The target was a DUF1540 domain-containing protein from Lachnospiraceae.

Target sequence: MATLSCDAKNCMHNDAPYCCISHICVGGTKAMTEAETCCDNFKEKGSMAMNSACGQSRPNPMVDIECKACHCVYNENYHCRAEAVNICGPSASVCDETRCATFQAK

Starting antibody Fv, numbered sequentially along each chain: VH: EVKLVESGGGLVQPGGSLTLSCATSGFTFSDYGFYWVRQTPEKRLEWVAYISSNGEYKYYSDAVKGRFTISRDNAKNTLFLQMSRLKSEDTAVYYCARVQNDYLKYWGQGTSVTVSS VL: DVVMTQTPLSLPVSLGDQASISCRSSQSFVYEILADRVHWYLQKPGQSPKLLIYKVSNRASGVPDRFSGSGSGTDFTLKISRVEAEDLGVYFCSQDHPDGPVTFGGGTKLEIK

The predicted pose of the binder on its target:
Amino acid sequence: MATLSCDAKNCMHNDAPYCCISHICVGGTKAMTEAETCCDNFKEKGSMAMNSACGQSRPNPMVDIECKACHCVYNENYHCRAEAVNICGPSASVCDETRCATFQAK
Amino acid sequence: EVKLVESGGGLVQPGGSLTLSCATSGFTFSDYGFYWVRQTPEKRLEWVAYISSNGEYKYYSDAVKGRFTISRDNAKNTLFLQMSRLKSEDTAVYYCARVQNDYLKYWGQGTSVTVSS
Amino acid sequence: DVVMTQTPLSLPVSLGDQASISCRSSQSFVYEILADRVHWYLQKPGQSPKLLIYKVSNRASGVPDRFSGSGSGTDFTLKISRVEAEDLGVYFCSQDHPDGPVTFGGGTKLEIK
């Protein structure tokens, strides 16, 4: 569990600065920079006919983070051990326009 | 706008050498790793070489290992493939492709290499 | 290297038909989080390959909703619900195993009967 801050305002799960879902996955198995990472759970607002968690409960700053970026210093067996994680993507319309700004190469 | 432009292809005799270049613009070059991927005359896609964003990890396919060298110049935003001891099996269109989240979203238009006597 | 076996190699269709392309990988992933590493590309005549579907089922930007991807384990499928003339070309699946290189299927040429 980590404190998650996310500025991807166009994500259906975003309730800035919080994420409305309790589990995310960070992508980028070969990433050596934060630019090569992404939030796999990003979905553009209006791209799907489904409800998000944002409409059902208070946002939770504590999120379970799985991470494919095995070169990150915080990655332990595909889990993030950072105490706080920042996801950036203020102009994102697809997941690969987001990134984990907490990423730090080993 | 992300752009990748390959150059340096041509006709070469077996045993010869060529260096391919991939000029890039529209993004921070040093943030990304790259593949060279080739397409054979039979239209098969084959990876050739990979280089990480900082240049510390380089991988080569078995078909080219020991003959090809991938490199990058982050100051010039340019990727290179030095090819030596060329064989007829190396005849292909060579693409550079930017790695993003483990898939190849951006590809150049390709440069043609023909190895024949 | 992971082998991607793509079938059929040639798929003749009439415009408006449904088309289905299969891709099988020689390996599955040990970790479930890595199971989404199959992608699809379309190469139209005279062009470079272009990303069509990423992470099994996600359409790339600008890809019409008549394209859909599915699959799990070692078996993956691309479907086109109603083929249009702009859909003609060669389709490639690919995979990217974390401990290895990208590899591609042999291609499927979608062409008019």

All structures and mutation effects were computational predictions, not measurements.

## Design 1: Heavy-chain Y57S and N101R

Heavy-chain Tyr57 in CDR-H2 lay against target Met32, while Asn101 in CDR-H3 hydrogen-bonded to the backbone of target Cys38. With Y57S and N101R, predicted affinity fell, and the starting antibody remained the parent sequence. No reliable pose emerged, so lost aromatic packing and arginine's bulk were both possible causes.

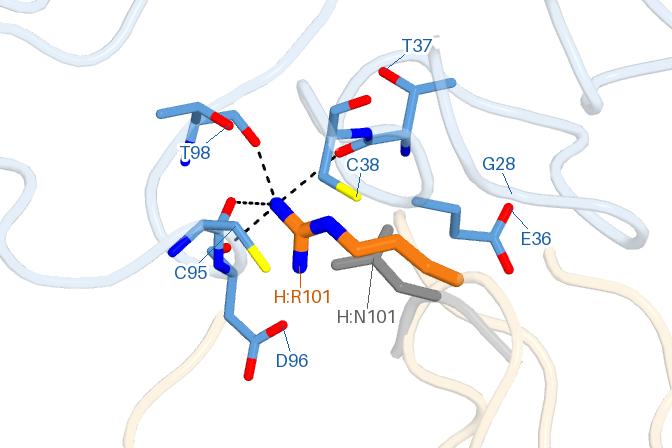
Heavy-chain N101R near target Glu36, Cys38 and Asp96, with the old side chain gray, the new orange and the target blue. Here and below, any dashes link polar atoms that lie close in one sampled model; the text counts only contacts that most of the models share.

## Design 2: Heavy-chain Y103T, light-chain L34R

Y103T removed a CDR-H3 ring that packed and hydrogen-bonded with target Asp96, and L34R replaced a CDR-L1 leucine touching target Lys68 and Tyr78. Predicted affinity fell sharply. The binding mode was uncertain, but losing the tyrosine or putting a positive charge beside the lysine could each have hurt.

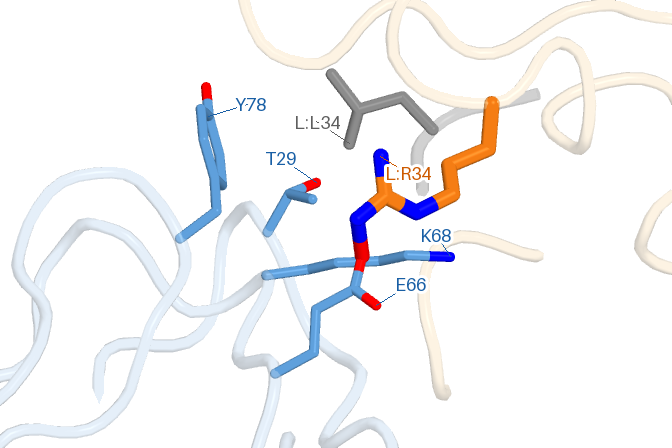
Light-chain L34R near target Lys68 and Tyr78.

## Design 3: Light-chain I33P

Light-chain Ile33 nestled among target Cys25, Glu66, Lys68 and Tyr78. I33P alone caused a steep fall in predicted affinity and left no trustworthy pose. Proline probably sacrificed the branched side chain's packing, distorted CDR-L1, or both.

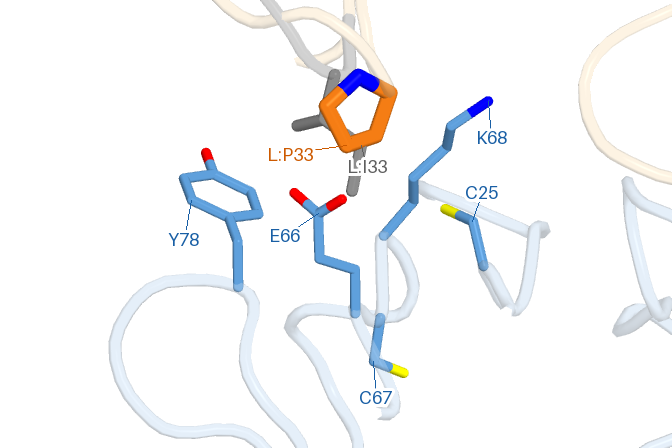
Light-chain I33P among target Cys25, Glu66, Lys68 and Tyr78.

## Design 4: Light-chain N58K and G100P

Light-chain Asn58 in CDR-L2 hydrogen-bonded to target Lys43, and the backbone of Gly100 in CDR-L3 to target Lys30. N58K with G100P left predicted affinity about level and was not kept. The lysine found the backbone of target Asp40, perhaps a fair exchange, while the proline only grazed Lys30.

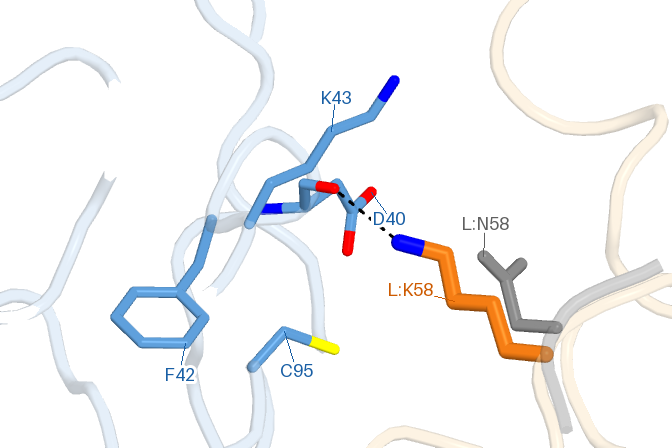
Light-chain N58K near target Asp40 and Lys43.

## Design 5: Heavy-chain Y35W and Y103W

These mutations enlarged heavy-chain Tyr35, which scarcely reached target Lys30, and Tyr103, a partner of target Asp96. Predicted affinity fell, and the complex could not be placed with confidence. Tryptophan may have been too bulky at either site, and it lacks tyrosine's hydrogen-bonding hydroxyl.

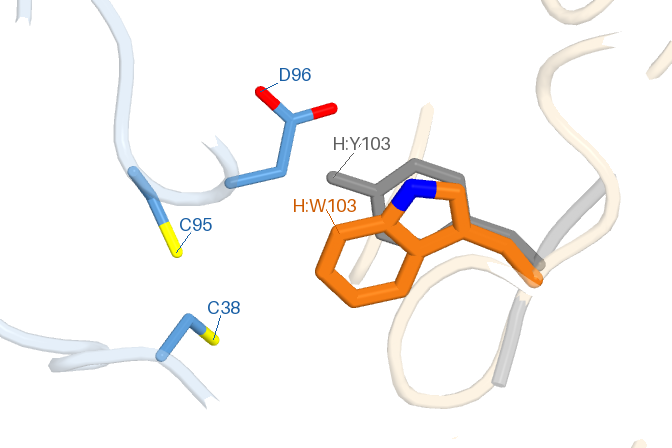
Heavy-chain Y103W near target Cys38, Cys95 and Asp96.

## Design 6: Heavy-chain V99E

Heavy-chain Val99 in CDR-H3 made only glancing contact with target Glu36. V99E raised predicted affinity and entered the parent sequence. The contacts did not readily explain this, since the glutamate sat near the like charge of Glu36. Elsewhere, light-chain Tyr31 gained packing with target Asn77, but light-chain Arg37 lost its hydrogen bond to target Thr29.

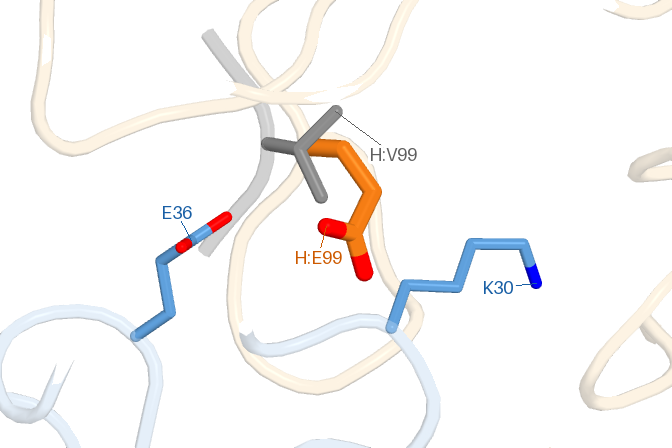
Heavy-chain V99E near target Lys30 and Glu36.

## Design 7: Heavy-chain S53A, light-chain R37N

S53A removed a CDR-H2 hydroxyl bonded to target Glu36, and R37N shortened a CDR-L1 arginine that now just brushed target Thr29. Predicted affinity rose, and both were carried forward. The alanine made little contact, whereas the asparagine hydrogen-bonded to target Lys68, and heavy-chain Asp102 gained a bond to the backbone of target Gly28. These bonds, and less positive charge near the target's lysines, may have helped, though neither mutation was tested alone.

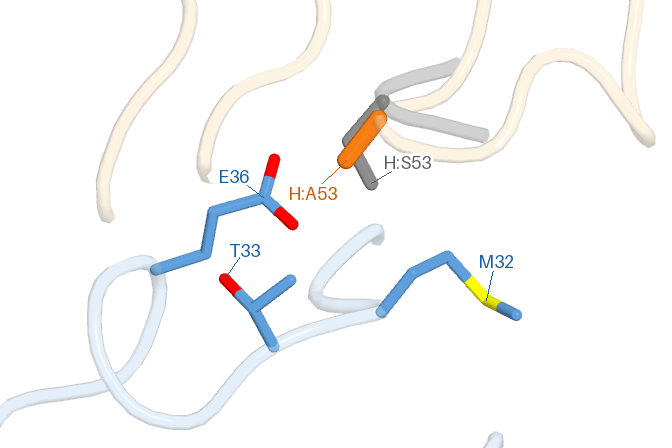
Heavy-chain S53A near target Met32, Thr33 and Glu36.

## Design 8: Heavy-chain Y103L, light-chain L34Y

Heavy-chain Tyr103 still held target Asp96, and light-chain Leu34 rested on target Tyr78. Y103L with L34Y sent predicted affinity far below that of the parent sequence. The new tyrosine reached target Thr29, Lys68 and Tyr78, but the new leucine found no stable partner, and neighboring CDR-H3 contacts rearranged. Losing the Asp96 bond plausibly outweighed any added packing.

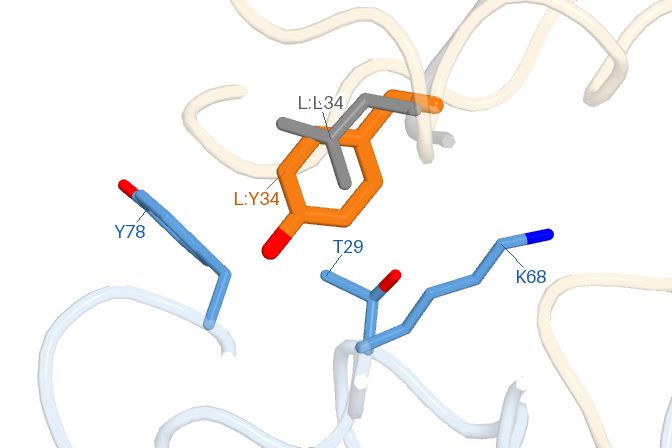
Light-chain L34Y near target Thr29, Lys68 and Tyr78.

## Design 9: Light-chain Y31M and D36Q

In CDR-L1, Tyr31 leaned on target Tyr78, while Asp36 formed a salt bridge with target Lys68 despite lying near target Asp40. Y31M and D36Q together lowered predicted affinity. Methionine preserved the packing, but glutamine made no lasting contact, suggesting that the salt bridge was worth more than relief from repulsion.

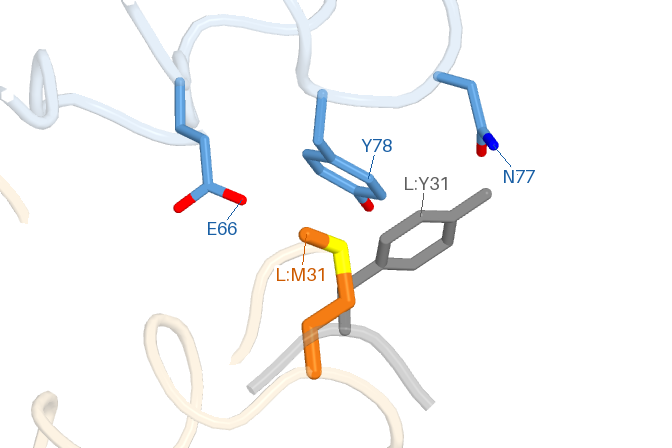
Light-chain Y31M near target Glu66, Asn77 and Tyr78.

## Design 10: Heavy-chain A53V

Heavy-chain Ala53 skimmed target Met32, Thr33 and Glu36. When A53V enlarged it, predicted affinity fell. Valine did pack against Met32 and Glu36, but the backbones of heavy-chain Asp31 and Gly33 lost their bonds to target Thr33 and Glu36. The extra bulk probably pushed this stretch away from CDR-H1.

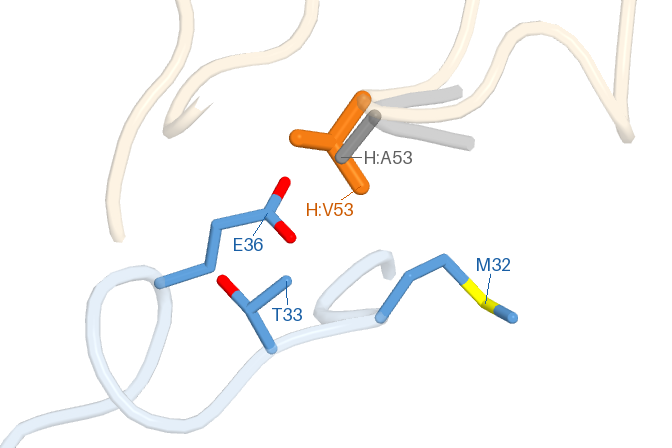
Heavy-chain A53V beside target Met32, Thr33 and Glu36.

## Design 11: Heavy-chain Y103A

Y103A, made alone, stripped away the ring and hydroxyl that met target Asp96. A fall in predicted affinity followed. Alanine kept no consistent hold on the target, supporting the idea that losing this tyrosine had also hurt the earlier paired mutations.

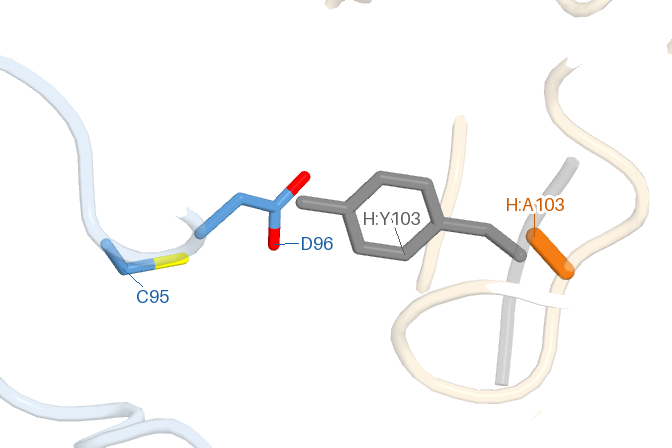
Heavy-chain Y103A near target Cys95 and Asp96.

## Design 12: Heavy-chain K105W

K105W replaced the CDR-H3 lysine that formed a salt bridge with target Asp96. Predicted affinity dropped steeply. Tryptophan failed to engage the target, and although heavy-chain Gln100 and Asn101 gained contacts with Asp96, neutral partners apparently could not replace the charge pair.

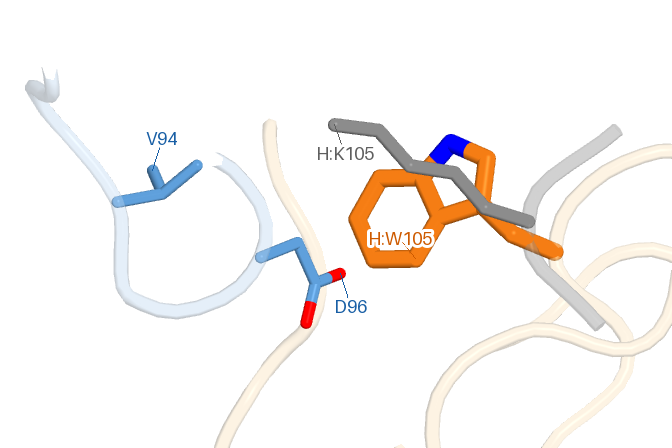
Heavy-chain K105W near target Val94 and Asp96.

## Design 13: Heavy-chain Y32F and Y35R

In CDR-H1, Tyr32 sat against target Ala35, and Tyr35 lay at the edge of target Lys30. Predicted affinity was essentially unchanged by Y32F and Y35R, so the parent sequence stood. Phenylalanine kept the packing without a hydroxyl. Arginine brought a like charge near Lys30, and CDR-H3 lost bonds to the target backbone, perhaps offsetting new salt bridges from heavy-chain Glu99 and Asp102 to that lysine.

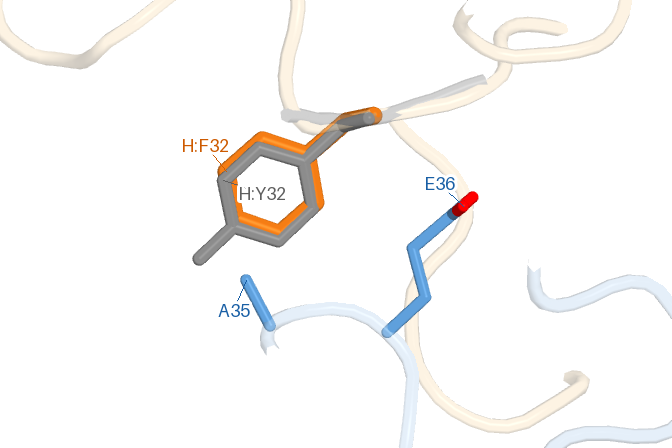
Heavy-chain Y32F near target Ala35 and Glu36.

## Design 14: Heavy-chain N101S, light-chain K55H

Heavy-chain Asn101 bonded to the backbone of target Cys38, and light-chain Lys55 in CDR-L2 formed a salt bridge with target Asp40. With N101S and K55H, predicted affinity rose, giving a new parent sequence. Serine stayed against Cys38 and made a backbone-to-backbone hydrogen bond with target Glu36. Histidine touched the target only lightly, while light-chain Asn37 gained packing with target Lys68. The smaller serine may have let CDR-H3 settle better, but the two mutations' contributions could not be separated.

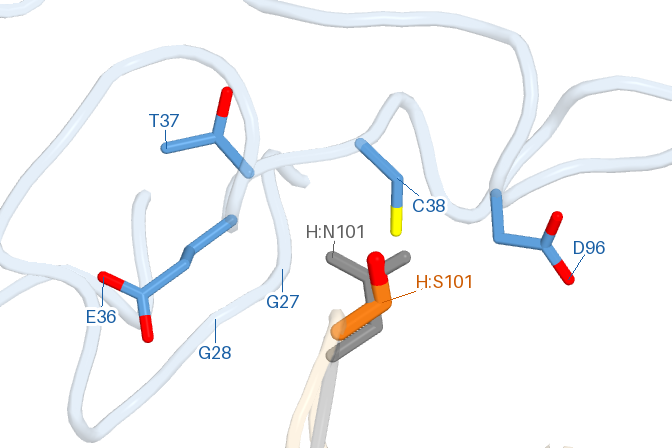
Heavy-chain N101S near target Glu36, Thr37 and Cys38.

## Design 15: Light-chain N37Q

N37Q lengthened the light-chain amide that packed and hydrogen-bonded with target Lys68. Predicted affinity held steady, and asparagine was retained. Glutamine made the same contacts, so the amide seemed to matter more than its reach.

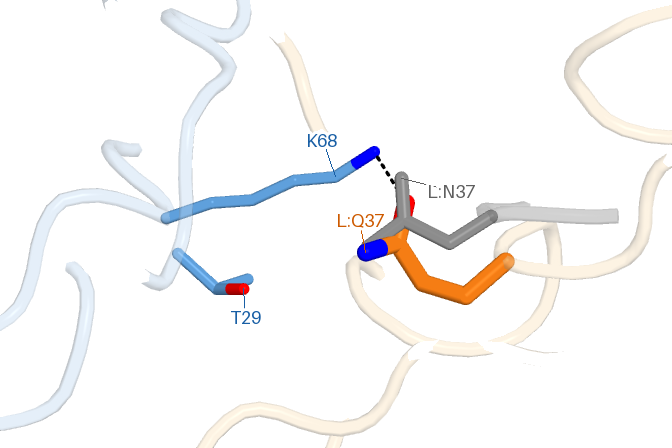
Light-chain N37Q near target Thr29 and Lys68.

## Design 16: Heavy-chain D31Q and Y32K

Heavy-chain Asp31 touched target Ala35 and bonded through its backbone to target Thr33, while heavy-chain Tyr32 covered target Ala35 and Glu36. D31Q with Y32K reduced predicted affinity. Glutamine still touched Ala35 and lysine reached the backbone of target Asp96, but the ring's packing and CDR-H1's backbone bonds to Thr33 and Glu36 disappeared, probably the greater loss.

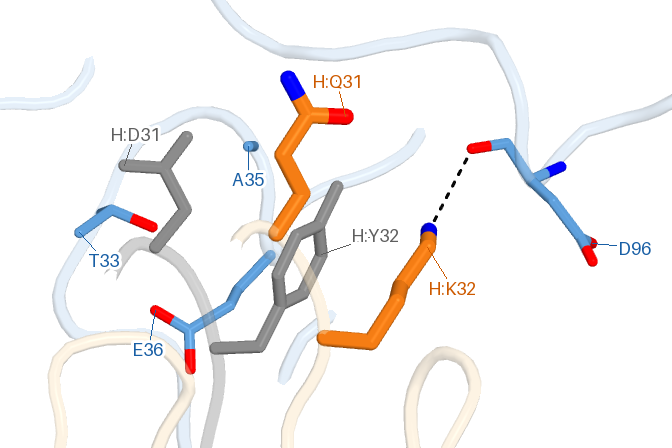
Heavy-chain D31Q and Y32K near target Thr33, Ala35, Glu36 and Asp96.

## What the predictions favored

Design 14 was the best overall, with predicted affinity far above the start. It carried heavy-chain S53A, V99E and N101S, and light-chain R37N and K55H.

Final sequence: VH: EVKLVESGGGLVQPGGSLTLSCATSGFTFSDYGFYWVRQTPEKRLEWVAYISANGEYKYYSDAVKGRFTISRDNAKNTLFLQMSRLKSEDTAVYYCAREQSDYLKYWGQGTSVTVSS VL: DVVMTQTPLSLPVSLGDQASISCRSSQSFVYEILADNVHWYLQKPGQSPKLLIYHVSNRASGVPDRFSGSGSGTDFTLKISRVEAEDLGVYFCSQDHPDGPVTFGGGTKLEIK

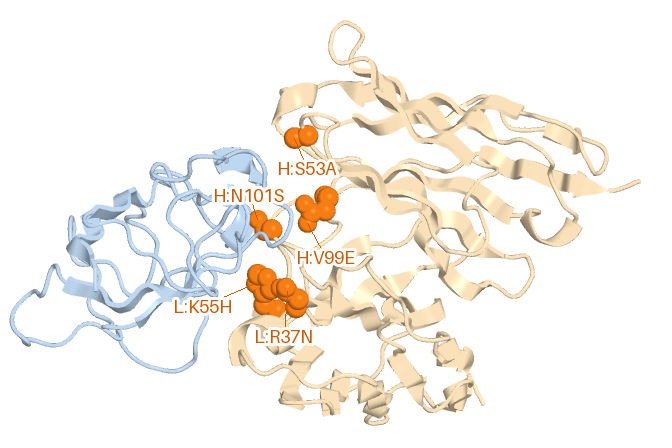
The final complex, with the target pale blue, the antibody pale orange and the mutated side chains as orange spheres.

The predictions favored a binder that held target Asp96 with a tyrosine at heavy-chain 103 and a positively charged lysine at 105. Around target Lys68 and Tyr78, they preferred hydrophobic side chains at light-chain 33 and 34, an acid at 36 and a neutral amide at 37, although much of that evidence came from paired mutations.

Along target residues 32 to 38, they favored an aromatic ring at heavy-chain 32 and small side chains at 53 and 101, apparently leaving room for backbone hydrogen bonds. Glutamate at heavy-chain 99 helped for unclear reasons. The changes to avoid were replacing heavy-chain Tyr103 or Lys105, putting proline at light-chain 33, and adding bulk that gained packing at the expense of backbone hydrogen bonds.